Engineer: The target is a DUF5667 domain-containing protein from Bacteroidota, and the sequence here may be only one domain of it. The site is mostly helical and chemically mixed: acidic D40, E45, D48 and E51 sit among greasy A41, F42, L49 and L84, with Y76 and Q77 alongside. A binder has to satisfy charge and grease at once. What are we starting from?
Target sequence: MKIKLILTSFFLFLTLEPMQAQEPLTIFMRPANTGNMEYDAFKNEAFDLYEFSVTVEKKALKTKILTNNELESIRYQKAAADSLLAQSEILLKKLDSISKNQPNAPVFLNTQQAIIVLNKAKSNFRIAVAVLEEMEEIEEF
Starting nanobody: QVQLVESGGGLVQAGGSLRLSCAASGSDFSSDSFGWYRQAPGKQRELVAAIRVIVGIYYADSVKGRFTLSRDNAKNTVYLQMNSLKPEDTAVYYCNVGLNGAYWGQGTQVTVSS

Predicted structure:
């Protein structure tokens, strides 16, 4: 019994330490608003999802425990990230059309950063869910 | 720096209604997302409802059909209309900008008696 607990602790320690040691708190900093309300909203929503995904991934990796409400919220916010990424295609096409007449580098750069952090958020949510599914398999035994 | 002020809590009988308000300042309100959380004694804070600019409104399963979230950009205020209140809804309610847990108000107490 004590040997099993030590081995379980050892595996958990190995999986947590490398991830935690190499992950910055928030590697992507939220850029300032540009005054373009549609694109500012897109960027702010993307960074909100990213910041939440970092918090949830850290908690899942550290504690292996998320509440039913947290799981429900993760599923919602992952679906929100998917929806927002789908809308990015429309926003980029619109921006490309606008840029031909009136270039707006800050809006373009913020939009690209938003897409990057949305993809990172999806990865972080996937990691958090995978950790919990692994724990459920262990508890069944 | 974002400042959030919750109001509208109180004591109500089961089946009653309350409307919570969250006044926000120091943010670009029209481009920000907001969430309502609640914390009952001895429990962790839980997400109740979220309103975003682009993506739709979210409700936790425990409040769907009873709670309605809205925003007023002219007043920089988010509202949570709570109908058909149950004793299980008793908690301190907090609003949050960004749904990331970074900016909290002091909360407003909601107490639902049997």
């Amino acid at each position: 019994m004590k040997i099993k607990l030590i081995l379980t602790s050892f595996f958990l320690f190995l999986t947590l330490e490398p991830m935690q040691a190499q992950e910055p708190l928030t590697i992507f900093m939220r850029p300032a608003n540009t005054g373009n309300m549609e694109y500012d909203a897109f960027k702010n929503e993307a960074f909100d999802l990213y910041e939440f995904s970092v918090t949830v991934e850290k908690k899942a990796l550290k504690t292996k425990i998320l509440t039913n409400n947290e799981l429900e919220s993760i599923r919602y916010q992952k679906a929100a990230a998917d929806s927002l990424l789908a809308q990015s295609e429309i926003l980029l096409k619109k921006l490309d059309s606008i840029s031909k007449n009136q270039p707006n580098a800050p809006v373009f750069l913020n939009t690209q950063q938003a897409i990057i952090v949305l993809n990172k958020a999806k990865s972080n949510f996937r990691i958090a869910v995978a950790v919990l599914e692994e724990m459920e398999e262990i508890e069944e035994f | 720096q974002v400042q959030l002020v919750e109001s509208g809590g109180g004591l109500v009988q089961a089946g009653g209604s309350l409307r919570l308000s969250c006044a926000a300042s120091g943010s670009d309100f029209s481009s920000d997302s907001f969430g309502w959380y609640r914390q009952a004694p001895g429990k962790q804070r839980e997400l109740v409802a979220a309103i975003r600019v682009i993506v739709g409104i979210y409700y936790a399963d425990s409040v769907k059909g009873r709670f309605t979230l809205s925003r007023d950009n002219a007043k920089n205020t988010v509202y949570l209309q709570m109908n058909s209140l149950k004793p299980e809804d008793t908690a301190v309610y907090y609003c949050n900008v960004g749904l990331n847990g970074a900016y909290w108000g002091q909360g407003t107490q909601v107490t639902v008696s049997s």

Analyst: A nanobody that leans on its second binding loop, CDR2. Its R52 packs on the target's E45 and L49 and hydrogen-bonds to Y76 and Q77, while its I54 nestles among A41, F42, E45 and L84. Binder residues are numbered straight along the chain. Nothing here was measured at the bench: structures and effects alike are computed by a structure prediction model.

Engineer: The starting design is the baseline, then. The first swap is G56→V in CDR2. G56 comes only marginally near the target's Y76. What does a branched side chain do there?

Analyst: It is predicted to be strongly deleterious, so the baseline stays. The model no longer settles on a placement for V56 against the target. The old contact was too slight to explain such a loss; one inference is that the loop needs glycine's small size or flexibility.

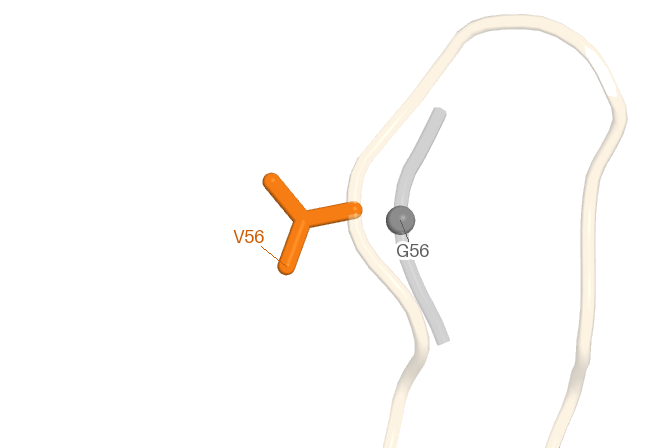
G56→V in close-up, with the old side chain gray and the new one orange; target residues would be blue, but none is close enough to be drawn. Dashes in these pictures mark polar contacts in a single prediction; the text goes by what most predictions agree on, which may be fewer bonds.

Engineer: Next is a pair, S31→T in CDR1 and I57→T in CDR2. S31 packs on the target's D40 and A41; I57 has no steady contact with the target. Does the pair help?

Analyst: Yes, the pair is predicted to be beneficial, and this design becomes the baseline. T31 keeps D40 and A41, adds packing on M37 and hydrogen-bonds to N44. Threonine's extra methyl plausibly helps it reach M37. T57 still touches nothing steadily, and this design alone can't divide the credit.

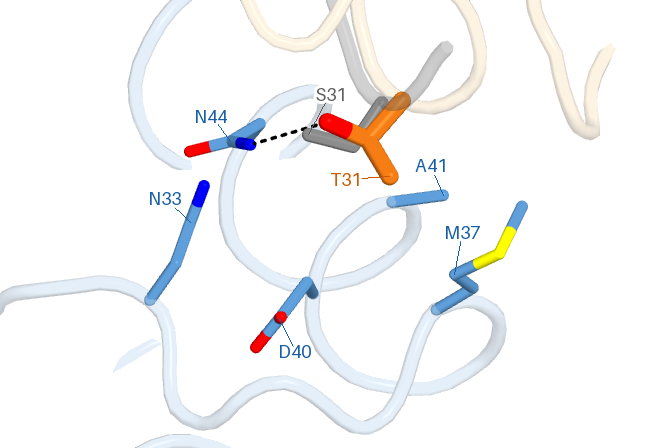
S31→T in close-up, with the target's N33, M37, D40, A41 and N44.

Engineer: Now S33→K in CDR1 with Y59→W in CDR2. S33 lies loosely near the target's E45 and D48, and Y59 is at the fringe of E72. A lysine facing two acids sounds attractive.

Analyst: On charge alone it does, yet the pair is predicted to be severely damaging, and the baseline holds. Neither new side chain has a dependable position at the interface. Both are bulkier than what they replace, which may be the trouble, but the contacts can't say which swap does the harm.

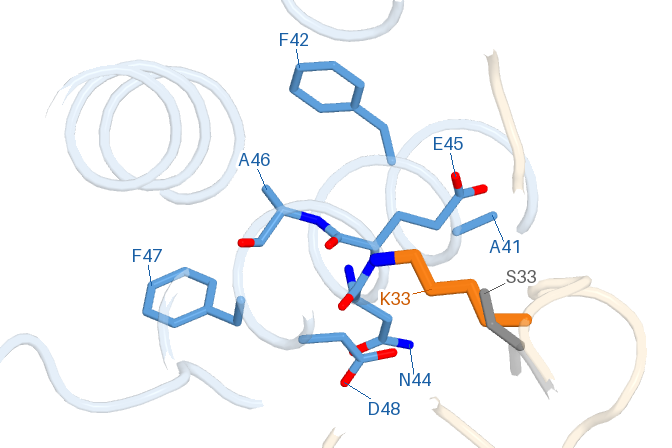
S33→K laid onto the earlier design's pose, with the target's A41, F42, N44, E45, A46, F47 and D48.

Engineer: The next design changes R52→Y and G56→L, both in CDR2. R52 packs on E45 and L49 of the target and hydrogen-bonds to Y76 and Q77; G56 just grazes Y76. Can an aromatic ring stand in for the arginine?

Analyst: Not in this pairing, which is predicted to be highly deleterious. The baseline is unchanged, and the interface is no longer reliably modelled. Tyrosine lacks the positive charge that suits E45, a likely cost, but leucine at 56 also adds bulk where valine fared badly. The two effects remain tangled.

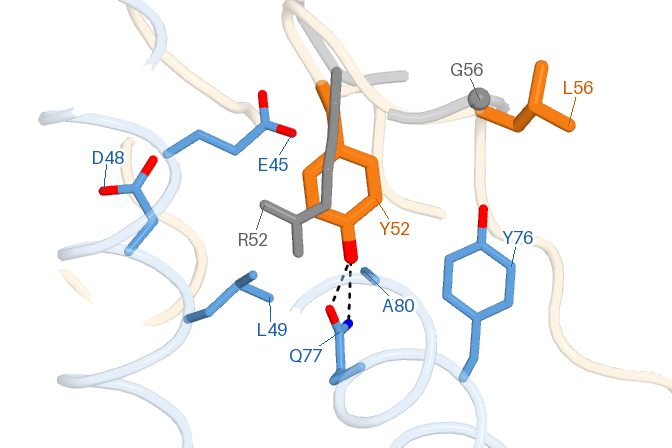
R52→Y and G56→L in close-up, with the target's E45, D48, L49, Y76, Q77 and A80.

Engineer: Here is a single swap, T31→S, which restores the starting serine in CDR1 while T57 stays. T31 packs on the target's M37, D40 and A41 and hydrogen-bonds to N44. How much does that methyl matter?

Analyst: Very little: the swap is predicted to be neutral, and the baseline keeps T31. S31 loses the packing on M37 but retains D40, A41 and the hydrogen bond to N44. Since serine does about as well, I infer that much of the earlier pair's gain came from I57→T, though no contact explains how.

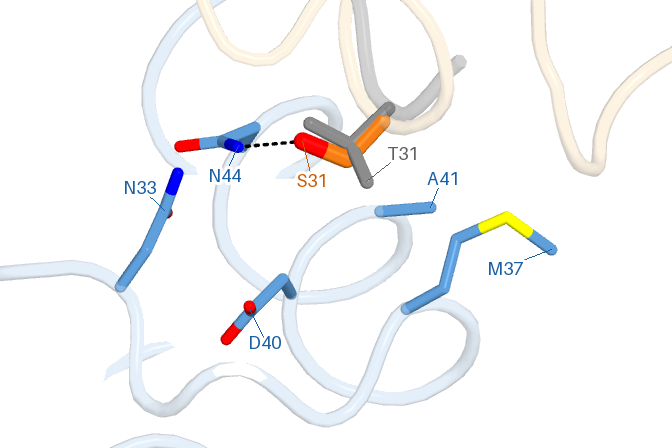
T31→S in close-up, with the target's N33, M37, D40, A41 and N44.

Engineer: Then R52→K and V53→T, neighbours in CDR2. R52 has the contacts I listed before. V53 packs on the target's A41, and its backbone hydrogen-bonds to E45. Lysine at least keeps the charge.

Analyst: It does, but the design is predicted to be deleterious, though not among the worst, and isn't carried forward. K52 packs on E45 and Y76 and hydrogen-bonds to Q77, losing L49 and the hydrogen bond to Y76. T53 gains a side-chain hydrogen bond to E45 but gives up A41. Contacts from T31 and I54 thin out too. Lysine has fewer hydrogen-bonding groups than arginine, which may be part of the cost.

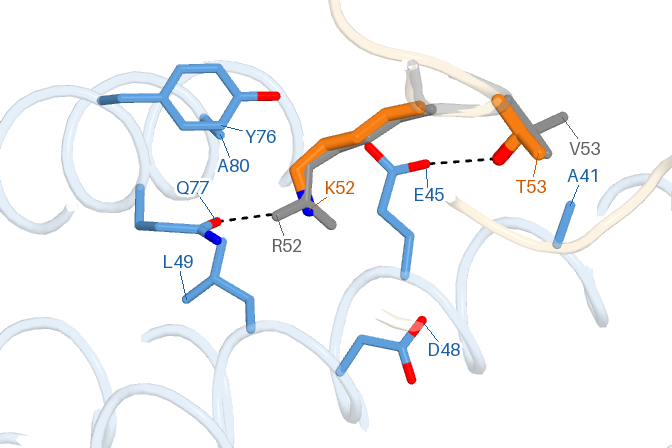
R52→K and V53→T in close-up, with the target's A41, E45, D48, L49, Y76, Q77 and A80.

Engineer: What about S33→N in CDR1 with I54→E in CDR2? S33 is only loosely near the target's E45 and D48. I54 packs on A41, F42, E45 and L84, with a backbone hydrogen bond to E45.

Analyst: That pair is predicted to be severely deleterious, so the baseline stands. The model gives no trustworthy arrangement for either new residue. A likely contributor is the glutamate, which would bring negative charge to a greasy patch that already borders the target's own E45. The part played by S33→N is unknown.

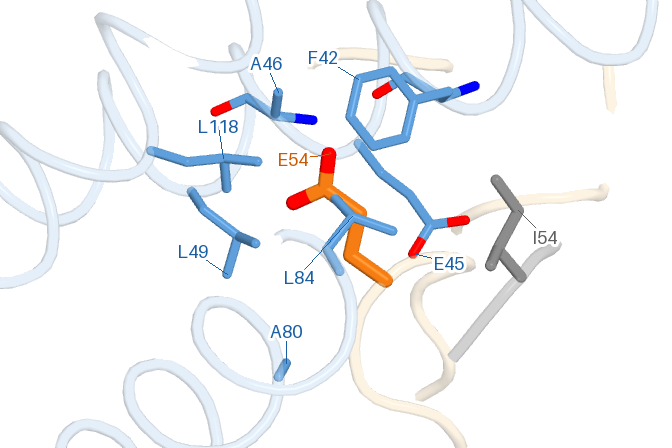
I54→E laid onto the earlier design's pose, with the target's F42, E45, A46, L49, A80, L84 and L118.

Engineer: Consider more grease: T31→F in CDR1 and V53→L in CDR2. T31 touches the target's M37, D40, A41 and N44, and V53 packs on A41 and hydrogen-bonds to E45 through its backbone.

Analyst: Adding it is predicted to be highly damaging, and the baseline remains. Neither F31 nor L53 gets a convincing placement. Phenylalanine can't make the side-chain hydrogen bond that T31 offers N44, and it is much larger, so it is a reasonable suspect. Leucine's share can't be separated.

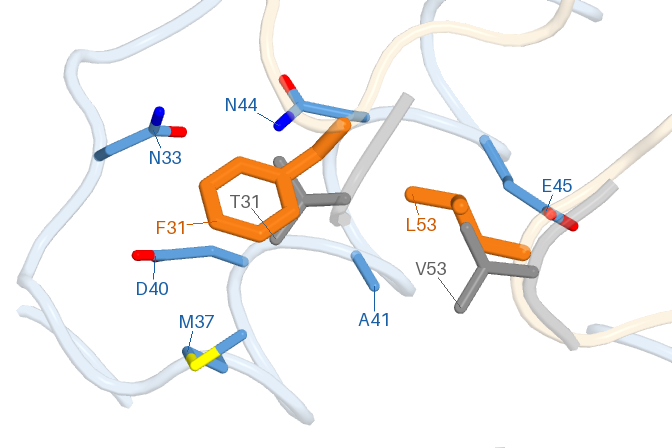
T31→F and V53→L in close-up, with the target's N33, M37, D40, A41, N44 and E45.

Engineer: Going the other way in size, T31→G in CDR1 comes with Y58→Q in CDR2. T31's contacts are as before; Y58 packs on the target's E72 and Y76 and hydrogen-bonds to E72.

Analyst: The design is predicted to be strongly deleterious and is set aside. The binding arrangement becomes uncertain at both positions. Glycine has no side chain to pack or to hydrogen-bond to N44, and glutamine has no ring to lay against Y76. Either loss could matter, and the pair doesn't rank them.

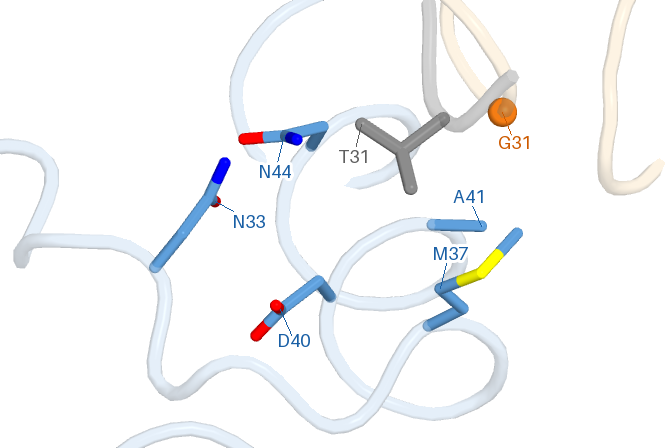
T31→G laid onto the earlier design's pose, with the target's N33, M37, D40, A41 and N44.

Engineer: Back to CDR2 for R52→N and T57→A. R52 has its packing on E45 and L49 of the target and its hydrogen bonds to Y76 and Q77. T57 has no steady contact.

Analyst: This too is predicted to be severely damaging, leaving the baseline as it was. N52 can't be placed with any assurance. Asparagine is shorter than arginine and uncharged, so it probably can't cover the same group of residues. Losing the hydroxyl at 57 may add to the harm, but that isn't tested separately.

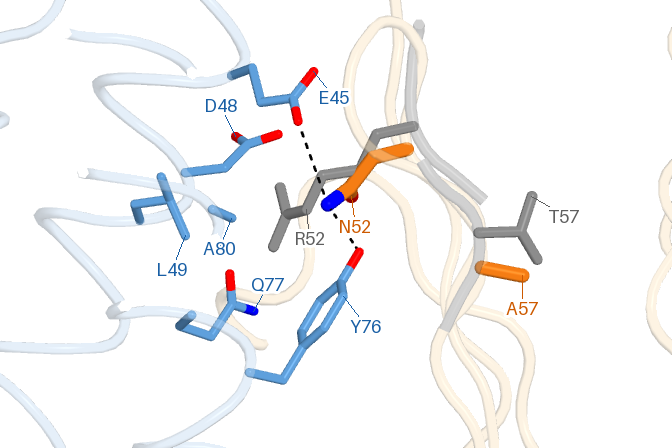
R52→N and T57→A in close-up, with the target's E45, D48, L49, Y76, Q77 and A80.

Engineer: Two lightly engaged positions come next: S33→G in CDR1 and L99→N in CDR3. S33 is near the target's E45 and D48, and L99 is near F52 and Q77, all loosely.

Analyst: Light contact doesn't make them free to change. The pair is predicted to be deleterious, by a moderate margin, and the baseline stays. G33 remains near D48 only, N99 keeps the same loose neighbours, and the binder's Y58 stops packing on E72. Those small shifts don't really account for the drop.

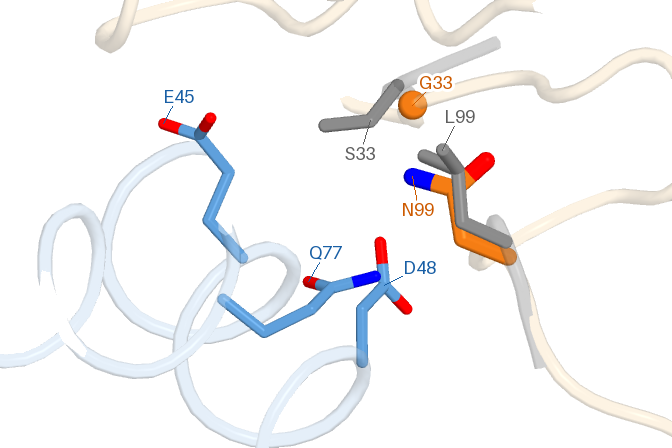
L99→N and S33→G in close-up, with the target's E45, D48 and Q77.

Engineer: Now T31→S in CDR1 with R52→F in CDR2. The old residues' contacts are unchanged: T31 on M37, D40, A41 and N44 of the target, R52 on E45, L49, Y76 and Q77.

Analyst: Together they are predicted to be moderately damaging, so neither is kept. F52 does pack on E45, L49, Y76 and Q77, and S31 holds its hydrogen bond to N44. The binder's S33 and V55 even gain contacts. Because T31→S alone is neutral, R52→F is the likelier culprit: a ring fills the space but offers neither positive charge nor side-chain hydrogen bonds.

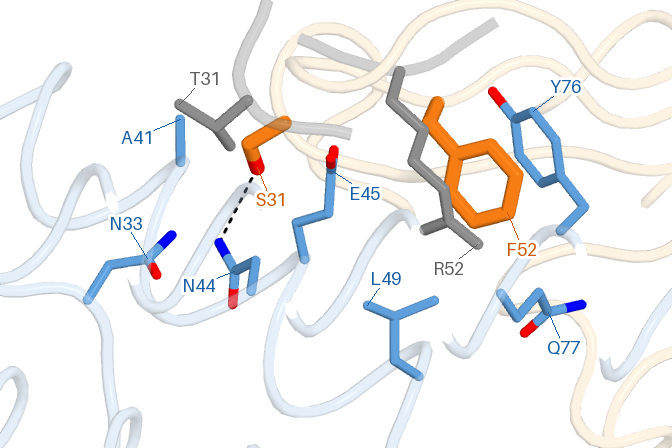
R52→F and T31→S in close-up, with the target's N33, A41, N44, E45, L49, Y76 and Q77.

Engineer: A single swap, V53→N in CDR2. V53 packs on the target's A41 and hydrogen-bonds to E45 through its backbone. Is a polar side chain tolerated there?

Analyst: More than tolerated: it is predicted to be advantageous, and N53 joins the baseline. N53 makes the same two contacts as the valine. The changes are elsewhere: the binder's framework residue Q44 now packs on and hydrogen-bonds to T67, and L47 packs on Y76, while some contacts with N69 and E72 disappear. Asparagine may simply suit a partly exposed spot better, but the contacts don't settle it.

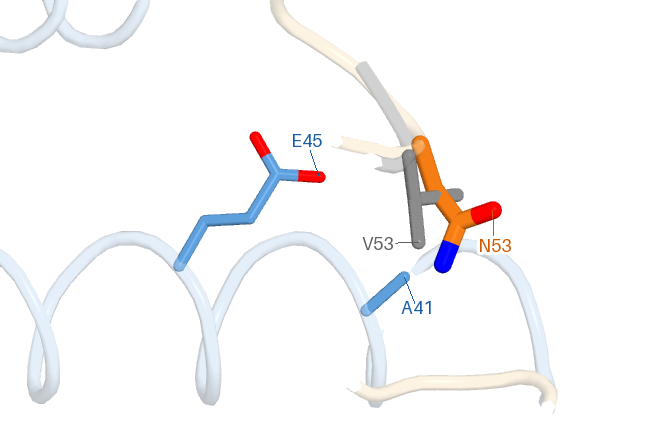
V53→N in close-up, with the target's A41 and E45.

Engineer: On that baseline, R52→G tests the position by itself. R52 still packs on E45 and L49 and hydrogen-bonds to Y76 and Q77 of the target.

Analyst: Removing the side chain is predicted to be strongly deleterious, and R52 stays. G52 sits only loosely near E45. A few contacts appear elsewhere, such as a backbone hydrogen bond from the binder's G56 to Y76, but Q44 loses T67. With nothing else changed, the loss traces to position 52, most simply to the missing charge and reach.

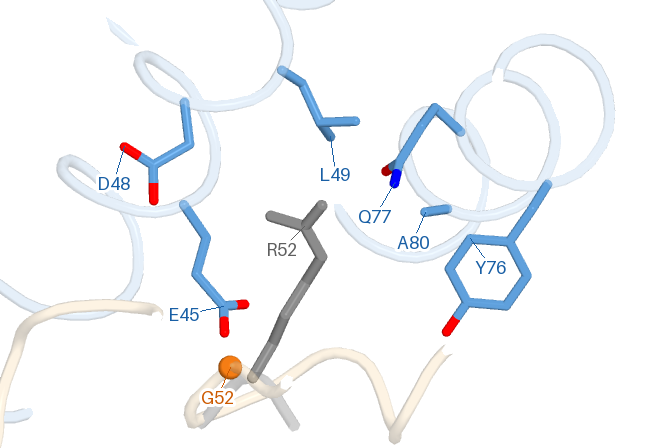
R52→G in close-up, with the target's E45, D48, L49, Y76, Q77 and A80.

Engineer: Next, I54→L and Y58→D in CDR2. I54 packs on the target's A41, F42, E45 and L84, with its backbone bonded to E45; Y58 now packs on Y76 alone. Leucine seems a gentle change.

Analyst: Gentle or not, the pair is predicted to be highly deleterious, and the baseline is kept. L54 holds F42, E45 and L84 but loses A41, while D58 packs on Y76 and hydrogen-bonds to Q77. Elsewhere, R52 loses L49 and N100 loses its hydrogen bond to E51. Aspartate adds negative charge to an already acidic neighbourhood, a plausible cause, though leucine isn't cleared.

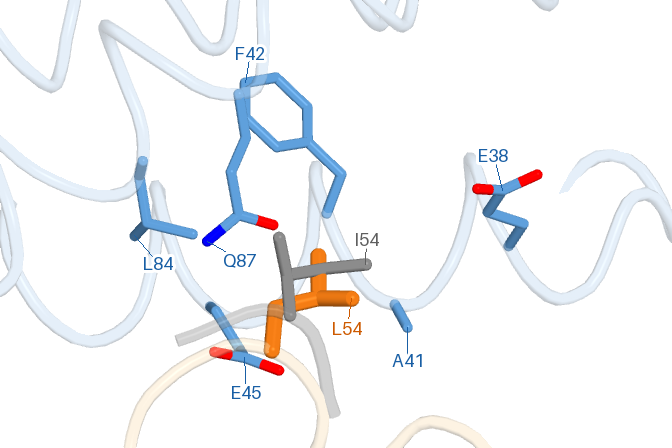
I54→L in close-up, with the target's E38, A41, F42, E45, L84 and Q87.

Engineer: The same positions again, as I54→N and Y58→L. The old contacts are those I just gave. Here the polar residue goes into the greasy patch.

Analyst: This is predicted to be severely damaging, with the baseline untouched. The whole binder shifts on the target. N54 is left loosely near S83, and T31 loses its packing on M37, D40 and A41. L58 packs on E72 and Y76, and R52 forms a salt bridge with E45, yet these don't compensate. A polar side chain probably suits that greasy patch poorly, though Y58→L may contribute.

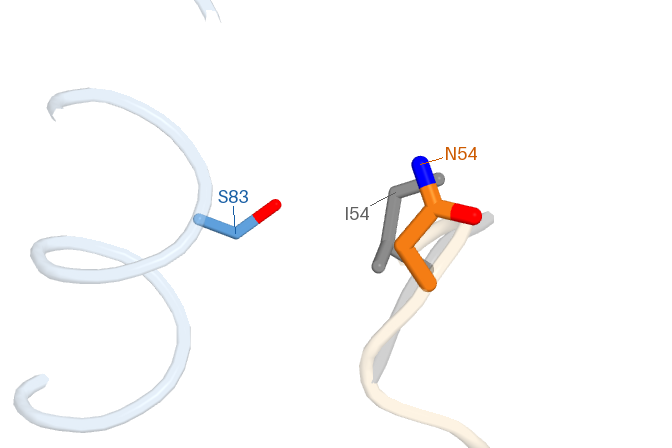
I54→N, with the old binder laid onto the new pose, and the target's S83.

Engineer: Then N53→V in CDR2 with N100→S in CDR3. N53 packs on the target's A41 and has a backbone hydrogen bond to E45. N100 hydrogen-bonds to E51 and packs on F52.

Analyst: The pair is predicted to be strongly deleterious, and the baseline stands. V53 recovers the valine's old contacts, but S100 is merely near E51, and T31 loses a backbone hydrogen bond to N44. Valine alone would only return us to the previous baseline, so the larger drop suggests that N100→S hurts as well, perhaps because serine is too short to replace both contacts.

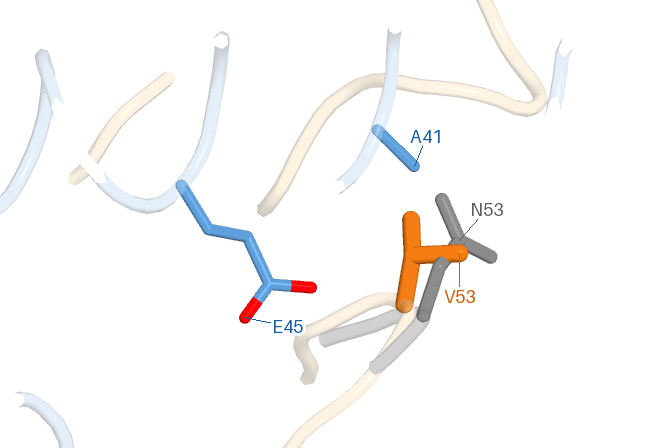
N53→V in close-up, with the target's A41 and E45.

Engineer: So which design is best overall?

Analyst: The one carrying S31→T, I57→T and V53→N, which is predicted to be far better than the start.
Final nanobody: QVQLVESGGGLVQAGGSLRLSCAASGSDFSTDSFGWYRQAPGKQRELVAAIRNIVGTYYADSVKGRFTLSRDNAKNTVYLQMNSLKPEDTAVYYCNVGLNGAYWGQGTQVTVSS

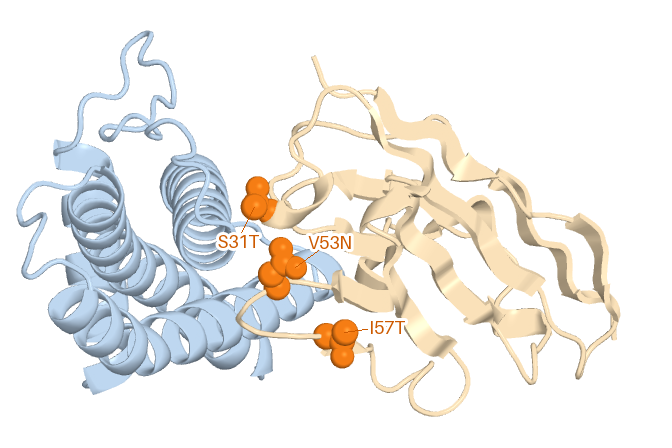
The whole final complex, target pale blue and binder pale orange, with the side chains that differ from the start as orange spheres.

Engineer: What does this target want from a binder?

Analyst: Above all, the predictions favor arginine at 52, a long, positive side chain that reaches E45, L49, Y76 and Q77. Glycine there fails on its own, and designs with lysine, phenylalanine, tyrosine or asparagine all fall short, though each carries a second swap.

They also favor isoleucine at 54, against A41, F42 and L84. Leucine, asparagine and glutamate all appear in failed designs, again in pairs. At 31, a small hydroxyl side chain suits N44, and serine and threonine are nearly equal; glycine and phenylalanine appear only in failing pairs. Asparagine is preferred to valine at 53, for reasons the contacts leave open, and threonine at 57 probably helps without touching the target.

Keep glycine at 56, since valine alone is badly predicted. Keeping Y58 against Y76 and N100 against E51 and F52 is the cautious choice, as is leaving S33, Y59 and L99 alone: no design that changes them improves, but none isolates them.

What to avoid is bulk at 56, the loss of positive charge at 52, and, more tentatively, polar or acidic side chains at 54.